Biochemist: The target is a DUF3219 domain-containing protein from Paenibacillus: MTHSDTPVLIRLGDLEIQATQYEDKLFSPSGNSSEPERKWISFDFVITGGQEYHDVTTLLYHPTVEVQVPDRQLQFQAAVHNYFTSVPRLEKDSDTVDVHLELIETIPSNG

The starting design is a 92-residue minibinder: SDDYEEEREYKMLLESKSGERYLLYLIVRRKKSGTEYVVEIRKFGSEKIEEEYTFTKKEALEFLEKLIKDPNIKEIGKSNLRKLYEIIKALN

Co-folded model of the target and the binder:
Amino acid sequence: MTHSDTPVLIRLGDLEIQATQYEDKLFSPSGNSSEPERKWISFDFVITGGQEYHDVTTLLYHPTVEVQVPDRQLQFQAAVHNYFTSVPRLEKDSDTVDVHLELIETIPSNG
Amino acid sequence: SDDYEEEREYKMLLESKSGERYLLYLIVRRKKSGTEYVVEIRKFGSEKIEEEYTFTKKEALEFLEKLIKDPNIKEIGKSNLRKLYEIIKALN
């Protein structure tokens, strides 16, 4: 049996991503409820083509992005917390780009 | 002449303990004369290259090890560096 990954659909603004190695958490800075918890997600994905790579790279420069993870019933505004990408430049088209991305919820002040 | 046959680019976010953010690029260029490992470091959000090196494989691995051991780089950055180290180590 092949390793059966059920990809997790993640929407980042208008971009749809099929993610693997998906993880989410809630952070509480002190364990006391005086500060809001922050949502955090971490995931890997693979994209093809130059246009998709440009779309993802452009996303990284936004101060915030809307995140939706329907399977987890999550929707929040986030900033990029971490990322790692590889872009092979090959003689052929259909290159794949491996991306690791972490996003953390932005908290508006006194909302 | 065509000395350049193949190129790969790896890009990662690094963060110092003071909160300063950088992009590290590692570019692998395969040429007839051998493989070059170019490292560029830029401040996050800047197109200006702050540091640039052209390394052999051994030198690139040593440079990555130095950064992994740097106490001023946050663990997230070190996790990225370890990942890249293993990728580069596995290349032929």

Where do they meet?

Structural biologist: Mainly along the target strand from V80 to P88 and the following loop. The binder's first strand pairs with this stretch through backbone hydrogen bonds, while its second helix covers target F84. All structures and outcomes here are computed predictions, not measurements.

Biochemist: True or false: mutating the binder from M to V at position 12 and R to N at 21 changes binding very little.

Structural biologist: False; predicted binding deteriorates. Binder M12, on the first strand, rests against target F84, while R21, on the second, grazes target V80 and H81. The variant cannot be placed reliably, and neither mutation can be singled out.

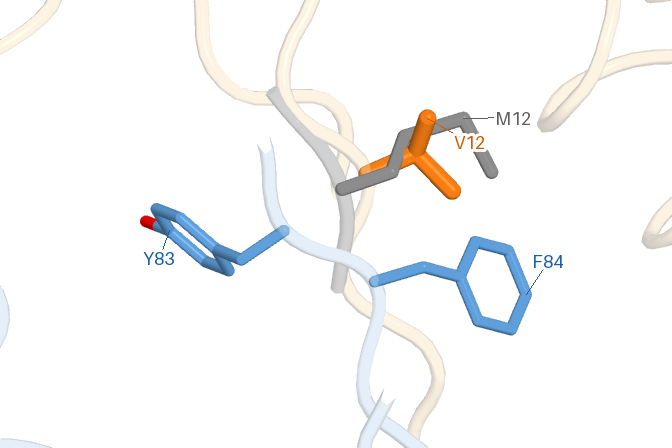
M to V at 12, overlaid on the earlier pose, with the old side chain gray, the new orange, and target Y83 and F84 blue. Throughout, dashed lines are the polar contacts of just the one model drawn; the text goes by what most predictions agree on, which may be fewer bonds.

Biochemist: Is binding lower or higher after Y to L at position 10 and N to M at 80?

Structural biologist: Lower, as modelled, with no dependable pose. Binder Y10 lies against target F84 and S86, and helix residue N80 hydrogen-bonds to target N82. Losing either the ring or the amide could matter.

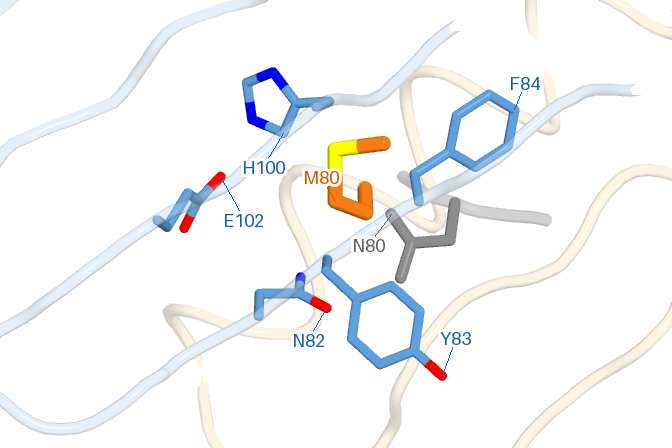
N to M at 80, near target N82 and F84.

Biochemist: Which binds more tightly, the incumbent or a design with E to N at position 9 and Y to N at 10?

Structural biologist: The incumbent, by a wide predicted margin. Binder E9 pairs with target V87 through its backbone. The new arrangement is uncertain, but adjacent asparagines, which are poor strand formers, may undermine that pairing.

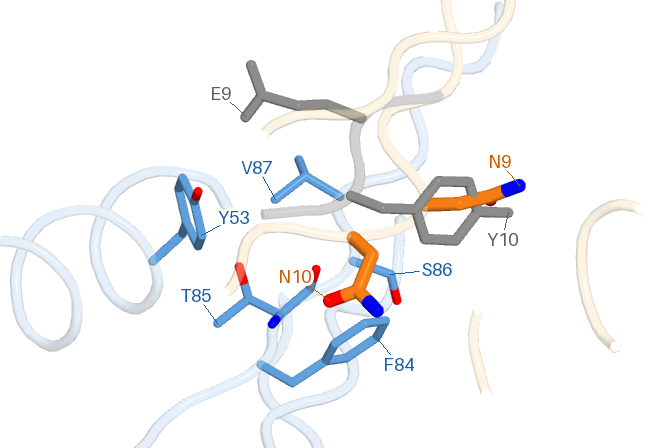
E to N at 9 and Y to N at 10, overlaid on the earlier pose beside target F84 through V87.

Biochemist: Is K to W at position 11, with G to F at 45, bad news?

Structural biologist: Yes, predicted binding suffers. Binder K11 hydrogen-bonds to target Y53 and leans on Y83; the binder's loop residue G45 just reaches target Y61. Bulky rings may fit poorly, though no trustworthy pose shows this.

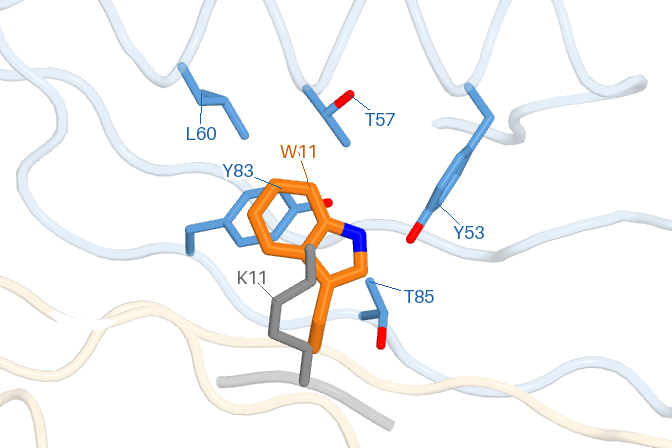
K to W at 11, near target Y53 and Y83.

Biochemist: Is R to Y at position 21 likely to be harmful?

Structural biologist: Yes, it is predicted to be very harmful, and the binder's placement becomes uncertain. Its R21 only brushes target V80 and H81, so the contacts don't explain such a large loss.

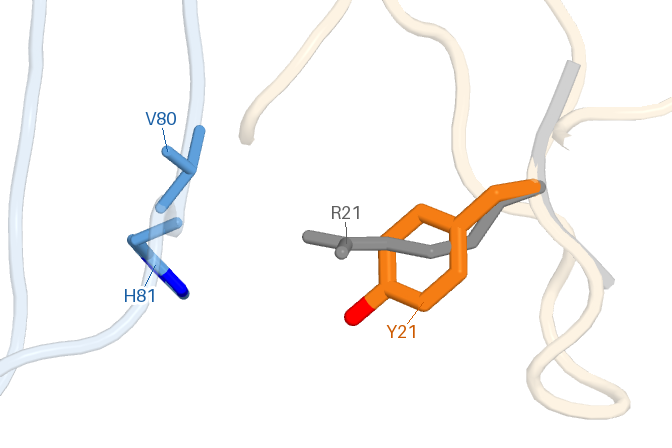
R to Y at 21, overlaid on the earlier pose beside target V80 and H81.

Biochemist: True or false: N to Y at position 80 makes little difference.

Structural biologist: False; modelled binding weakens, without a settled pose. Binder N80 bonds to target N82 while touching F84, and a large ring probably cannot reproduce that small amide's geometry.

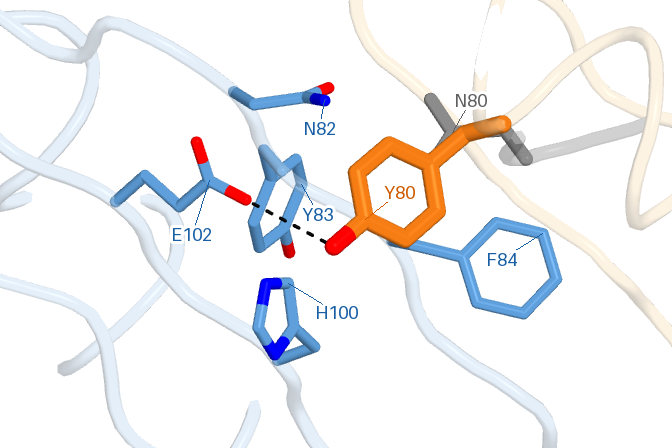
N to Y at 80, near target N82, F84 and H100.

Biochemist: Is binding lower or higher with R to Y at position 21 plus N to H at 80?

Structural biologist: Far lower in the prediction, with no reliable placement. Histidine may disturb the bond to target N82, but the mutation at 21 already causes a large loss alone.

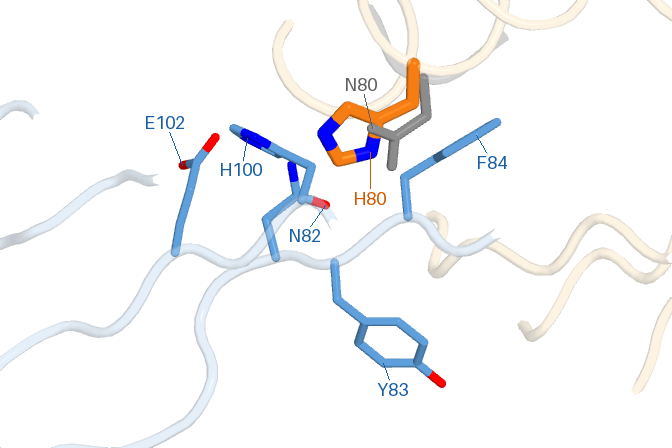
N to H at 80, overlaid on the earlier pose beside target N82 and F84.

Biochemist: Compare E to D at position 9 with the incumbent: which binds more tightly?

Structural biologist: Neither; the predictions look equivalent, so the starting design stays. The backbone bond to target V87 survives the shorter side chain. Binder E7 loses its bond to target R89, and binder Y10 its contact with target F84, at little apparent cost.

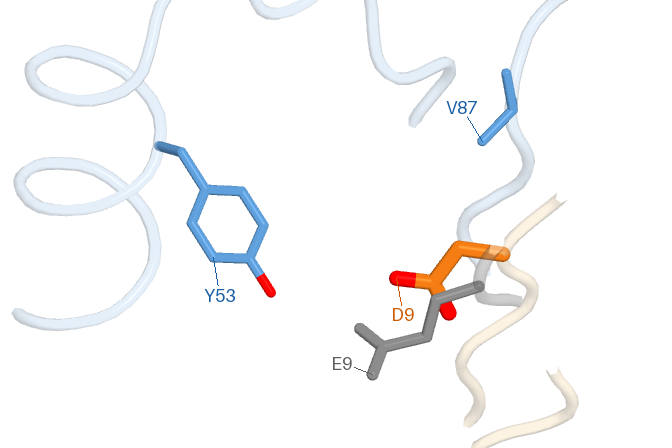
E to D at 9, near target Y53 and V87.

Biochemist: Are E to N at position 5, Y to H at 10 and K to Y at 11 bad news?

Structural biologist: Yes, expected binding falls, and the pose is unclear. Binder E5 has no steady contact, so I suspect the other two, which alter side chains meeting target F84, S86, Y53 and Y83.

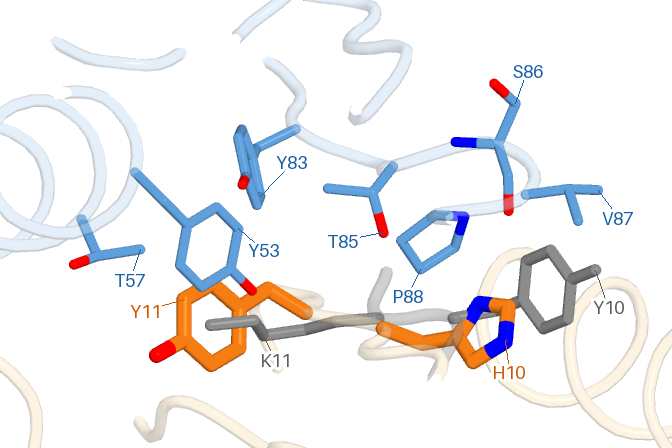
K to Y at 11 and Y to H at 10, near target Y53, Y83 and S86.

Biochemist: Is K to R at position 11 likely to be harmful?

Structural biologist: No, it is predicted to help, and this becomes the incumbent. Arginine keeps lysine's contacts and adds packing against target Y53 and T85, plausibly through its broad, flat tip. Binder E6 also gains contact with target R89, and binder F44 with target V80.

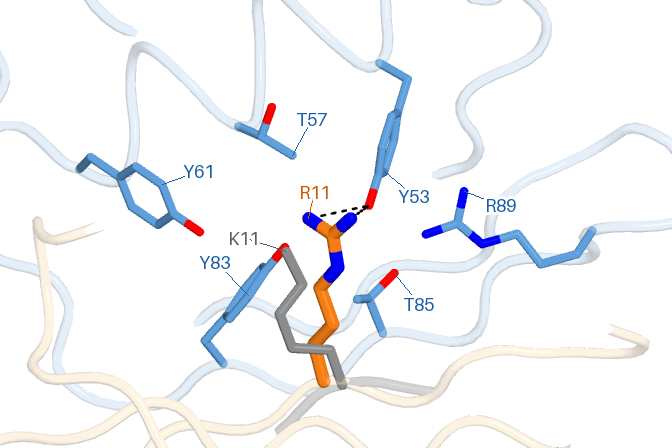
K to R at 11, near target Y53, Y83 and T85.

Biochemist: True or false: R to V at position 11, M to Q at 12 and F to L at 44 change little.

Structural biologist: False; computed binding deteriorates. Binder Q12 adds hydrogen bonds to target N82 and the Y83 backbone, and loop residue 44 trades target V80 for L60. But V11 keeps only its backbone bond, binder N80 loses target N82, and binder K83 leaves target F84. The losses apparently outweigh the gains.

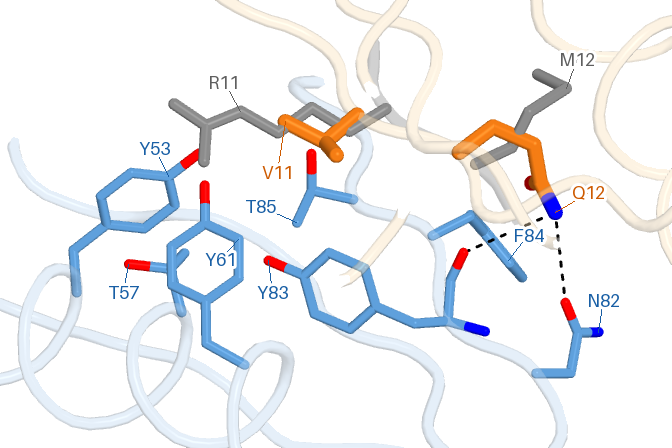
R to V at 11 and M to Q at 12, near target Y53, N82 and Y83.

Biochemist: Is binding lower or higher after L to G at position 13 and L to V at 23?

Structural biologist: Much lower, by prediction, with no convincing pose. Binder L13 pairs with the backbone of target Y83, which L23 touches from the binder's second strand. Glycine may loosen the pairing, and both mutations remove hydrophobic bulk.

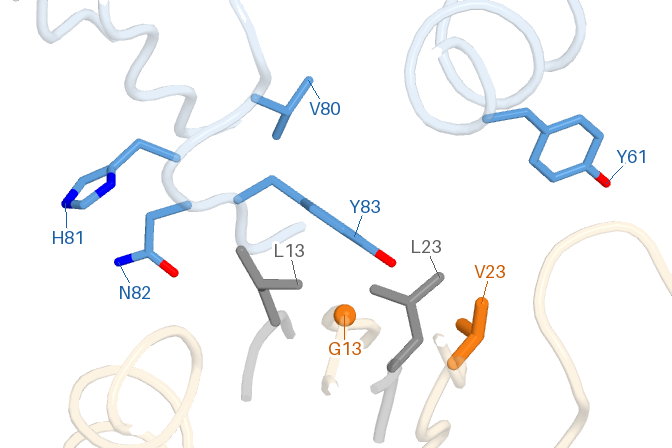
L to G at 13 and L to V at 23, near target Y61 and Y83.

Biochemist: Which binds more tightly, the incumbent or a design with R to E at position 11, L to K at 23 and K to R at 83?

Structural biologist: The new design, by a large predicted margin, and all three mutations carry forward. Binder E11 gives up target Y53 but hydrogen-bonds to Y83. Binder K23 swaps packing against target Y83 for a bond to Y61. On the helix, binder R83 reaches target H100 as well as F84. Polar partners may suit those tyrosine hydroxyls, but no mutation can take sole credit.

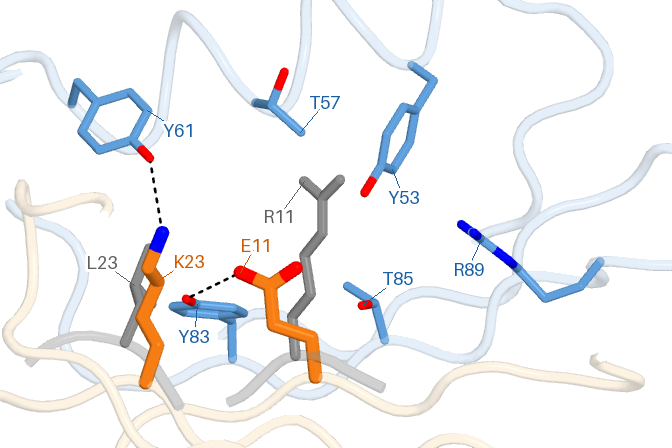
R to E at 11 and L to K at 23, near target Y53, Y61 and Y83.

Biochemist: Is F to K at position 44, with I to T at 76, bad news?

Structural biologist: No, predicted binding rises, making this the incumbent. Binder F44 lies against target Y61 and Y83, whereas K44 merely skims target L60. On the helix, T76 keeps target H81 but loses N82. These diminished contacts don't explain the gain.

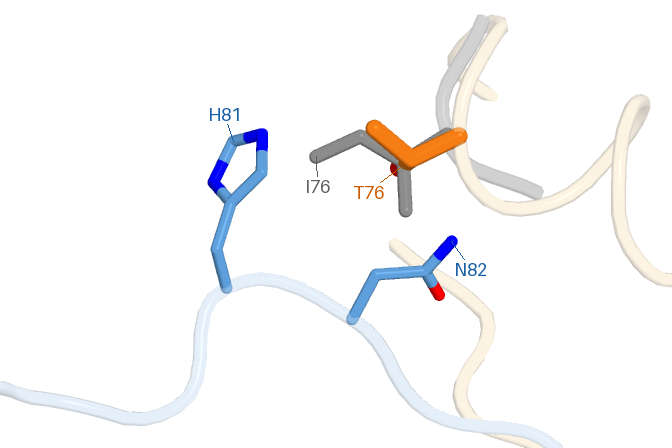
I to T at 76, near target H81 and N82.

Biochemist: Are L to V at position 13, K to P at 23 and L to R at 84 likely to be harmful?

Structural biologist: Yes, severely so in the prediction, which leaves the pose unresolved. In the incumbent, L13 holds target Y83, K23 now only grazes target Y61 and Y83, and L84 covers target F84. Proline could disrupt the second strand, and arginine could put charge into a hydrophobic patch.

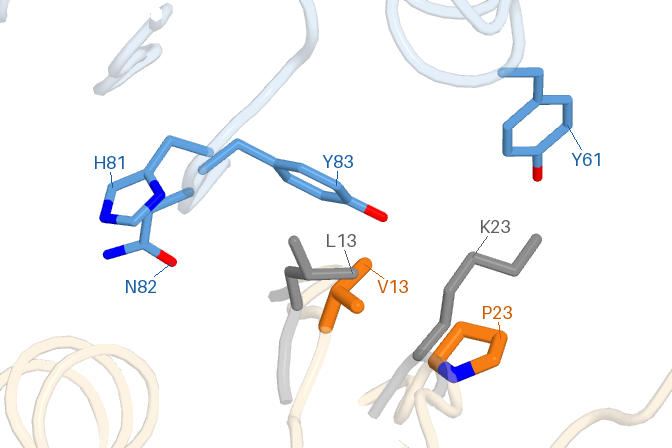
L to V at 13 and K to P at 23, overlaid on the earlier pose beside target Y61 and Y83.

Biochemist: True or false: R to K at position 8, R to E at 21 and R to L at 83 change little.

Structural biologist: False; modelled binding drops sharply. The incumbent's R8 hydrogen-bonds to target S86, its R21 bonds to the backbone of target V80, and its R83 meets target F84 and H100. The replacements probably cannot match those arginines, though their own contacts are uncertain.

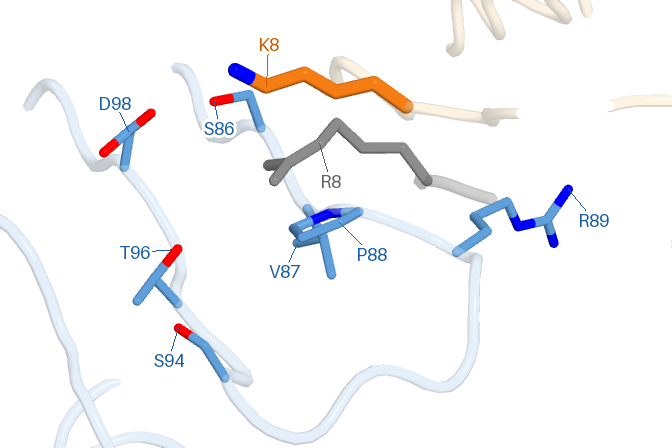
R to K at 8, near target S86, V87 and P88.

Biochemist: Is binding lower or higher after E to Q at position 11 and N to M at 80?

Structural biologist: Far lower, as computed. Binder Q11 keeps glutamate's contacts. M80 touches target F84 and H100 but loses hydrogen bonds to target N82 and the Y83 backbone, and binder L13 loses its backbone pairing too. That points toward position 80, although the lost charge at 11 may contribute.

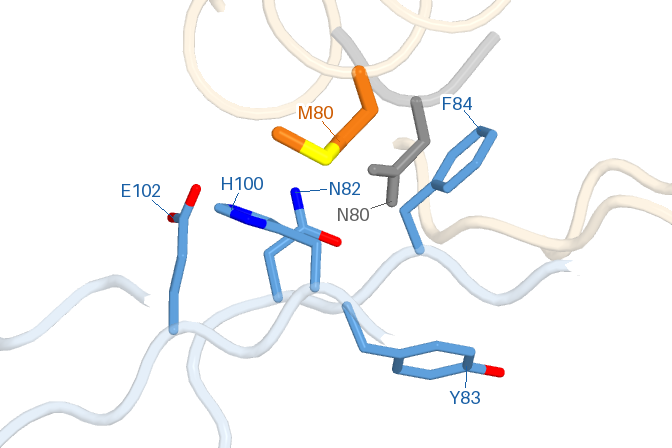
N to M at 80, near target N82, Y83, F84 and H100.

Biochemist: Which design is best overall?

Structural biologist: The one carrying E11, K23, K44, T76 and R83, predicted to bind far better than the start: SDDYEEEREYEMLLESKSGERYKLYLIVRRKKSGTEYVVEIRKKGSEKIEEEYTFTKKEALEFLEKLIKDPNIKETGKSNLRRLYEIIKALN

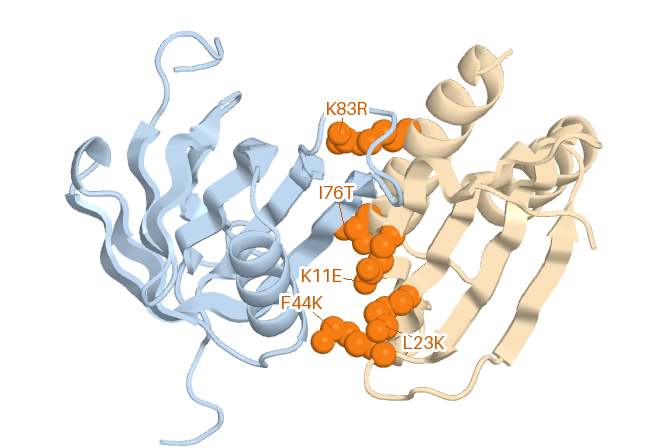
The final complex, with the target pale blue, the binder pale orange, and side chains that differ from the start as orange spheres.

Biochemist: What does this target want from a binder?

Structural biologist: The predictions favor a strand whose positions 7, 9, 11 and 13 pair with the backbone of target R89, V87, T85 and Y83. Around target F84, they favor hydrophobic packing from binder Y10, M12, L84 and I87. They prefer a small hydrogen-bonding amide at binder position 80 and arginine at 21, with another arginine at 8 engaging target S86. Binder E11, K23 and R83 are favored as a group, and K44 and T76 as a pair.

They disfavor tyrosine at binder position 21 or 80. Less certainly, since those mutations come in combinations, they argue against strand-weakening residues at 10, 13 and 23, bulky rings at 11, and charge at 84.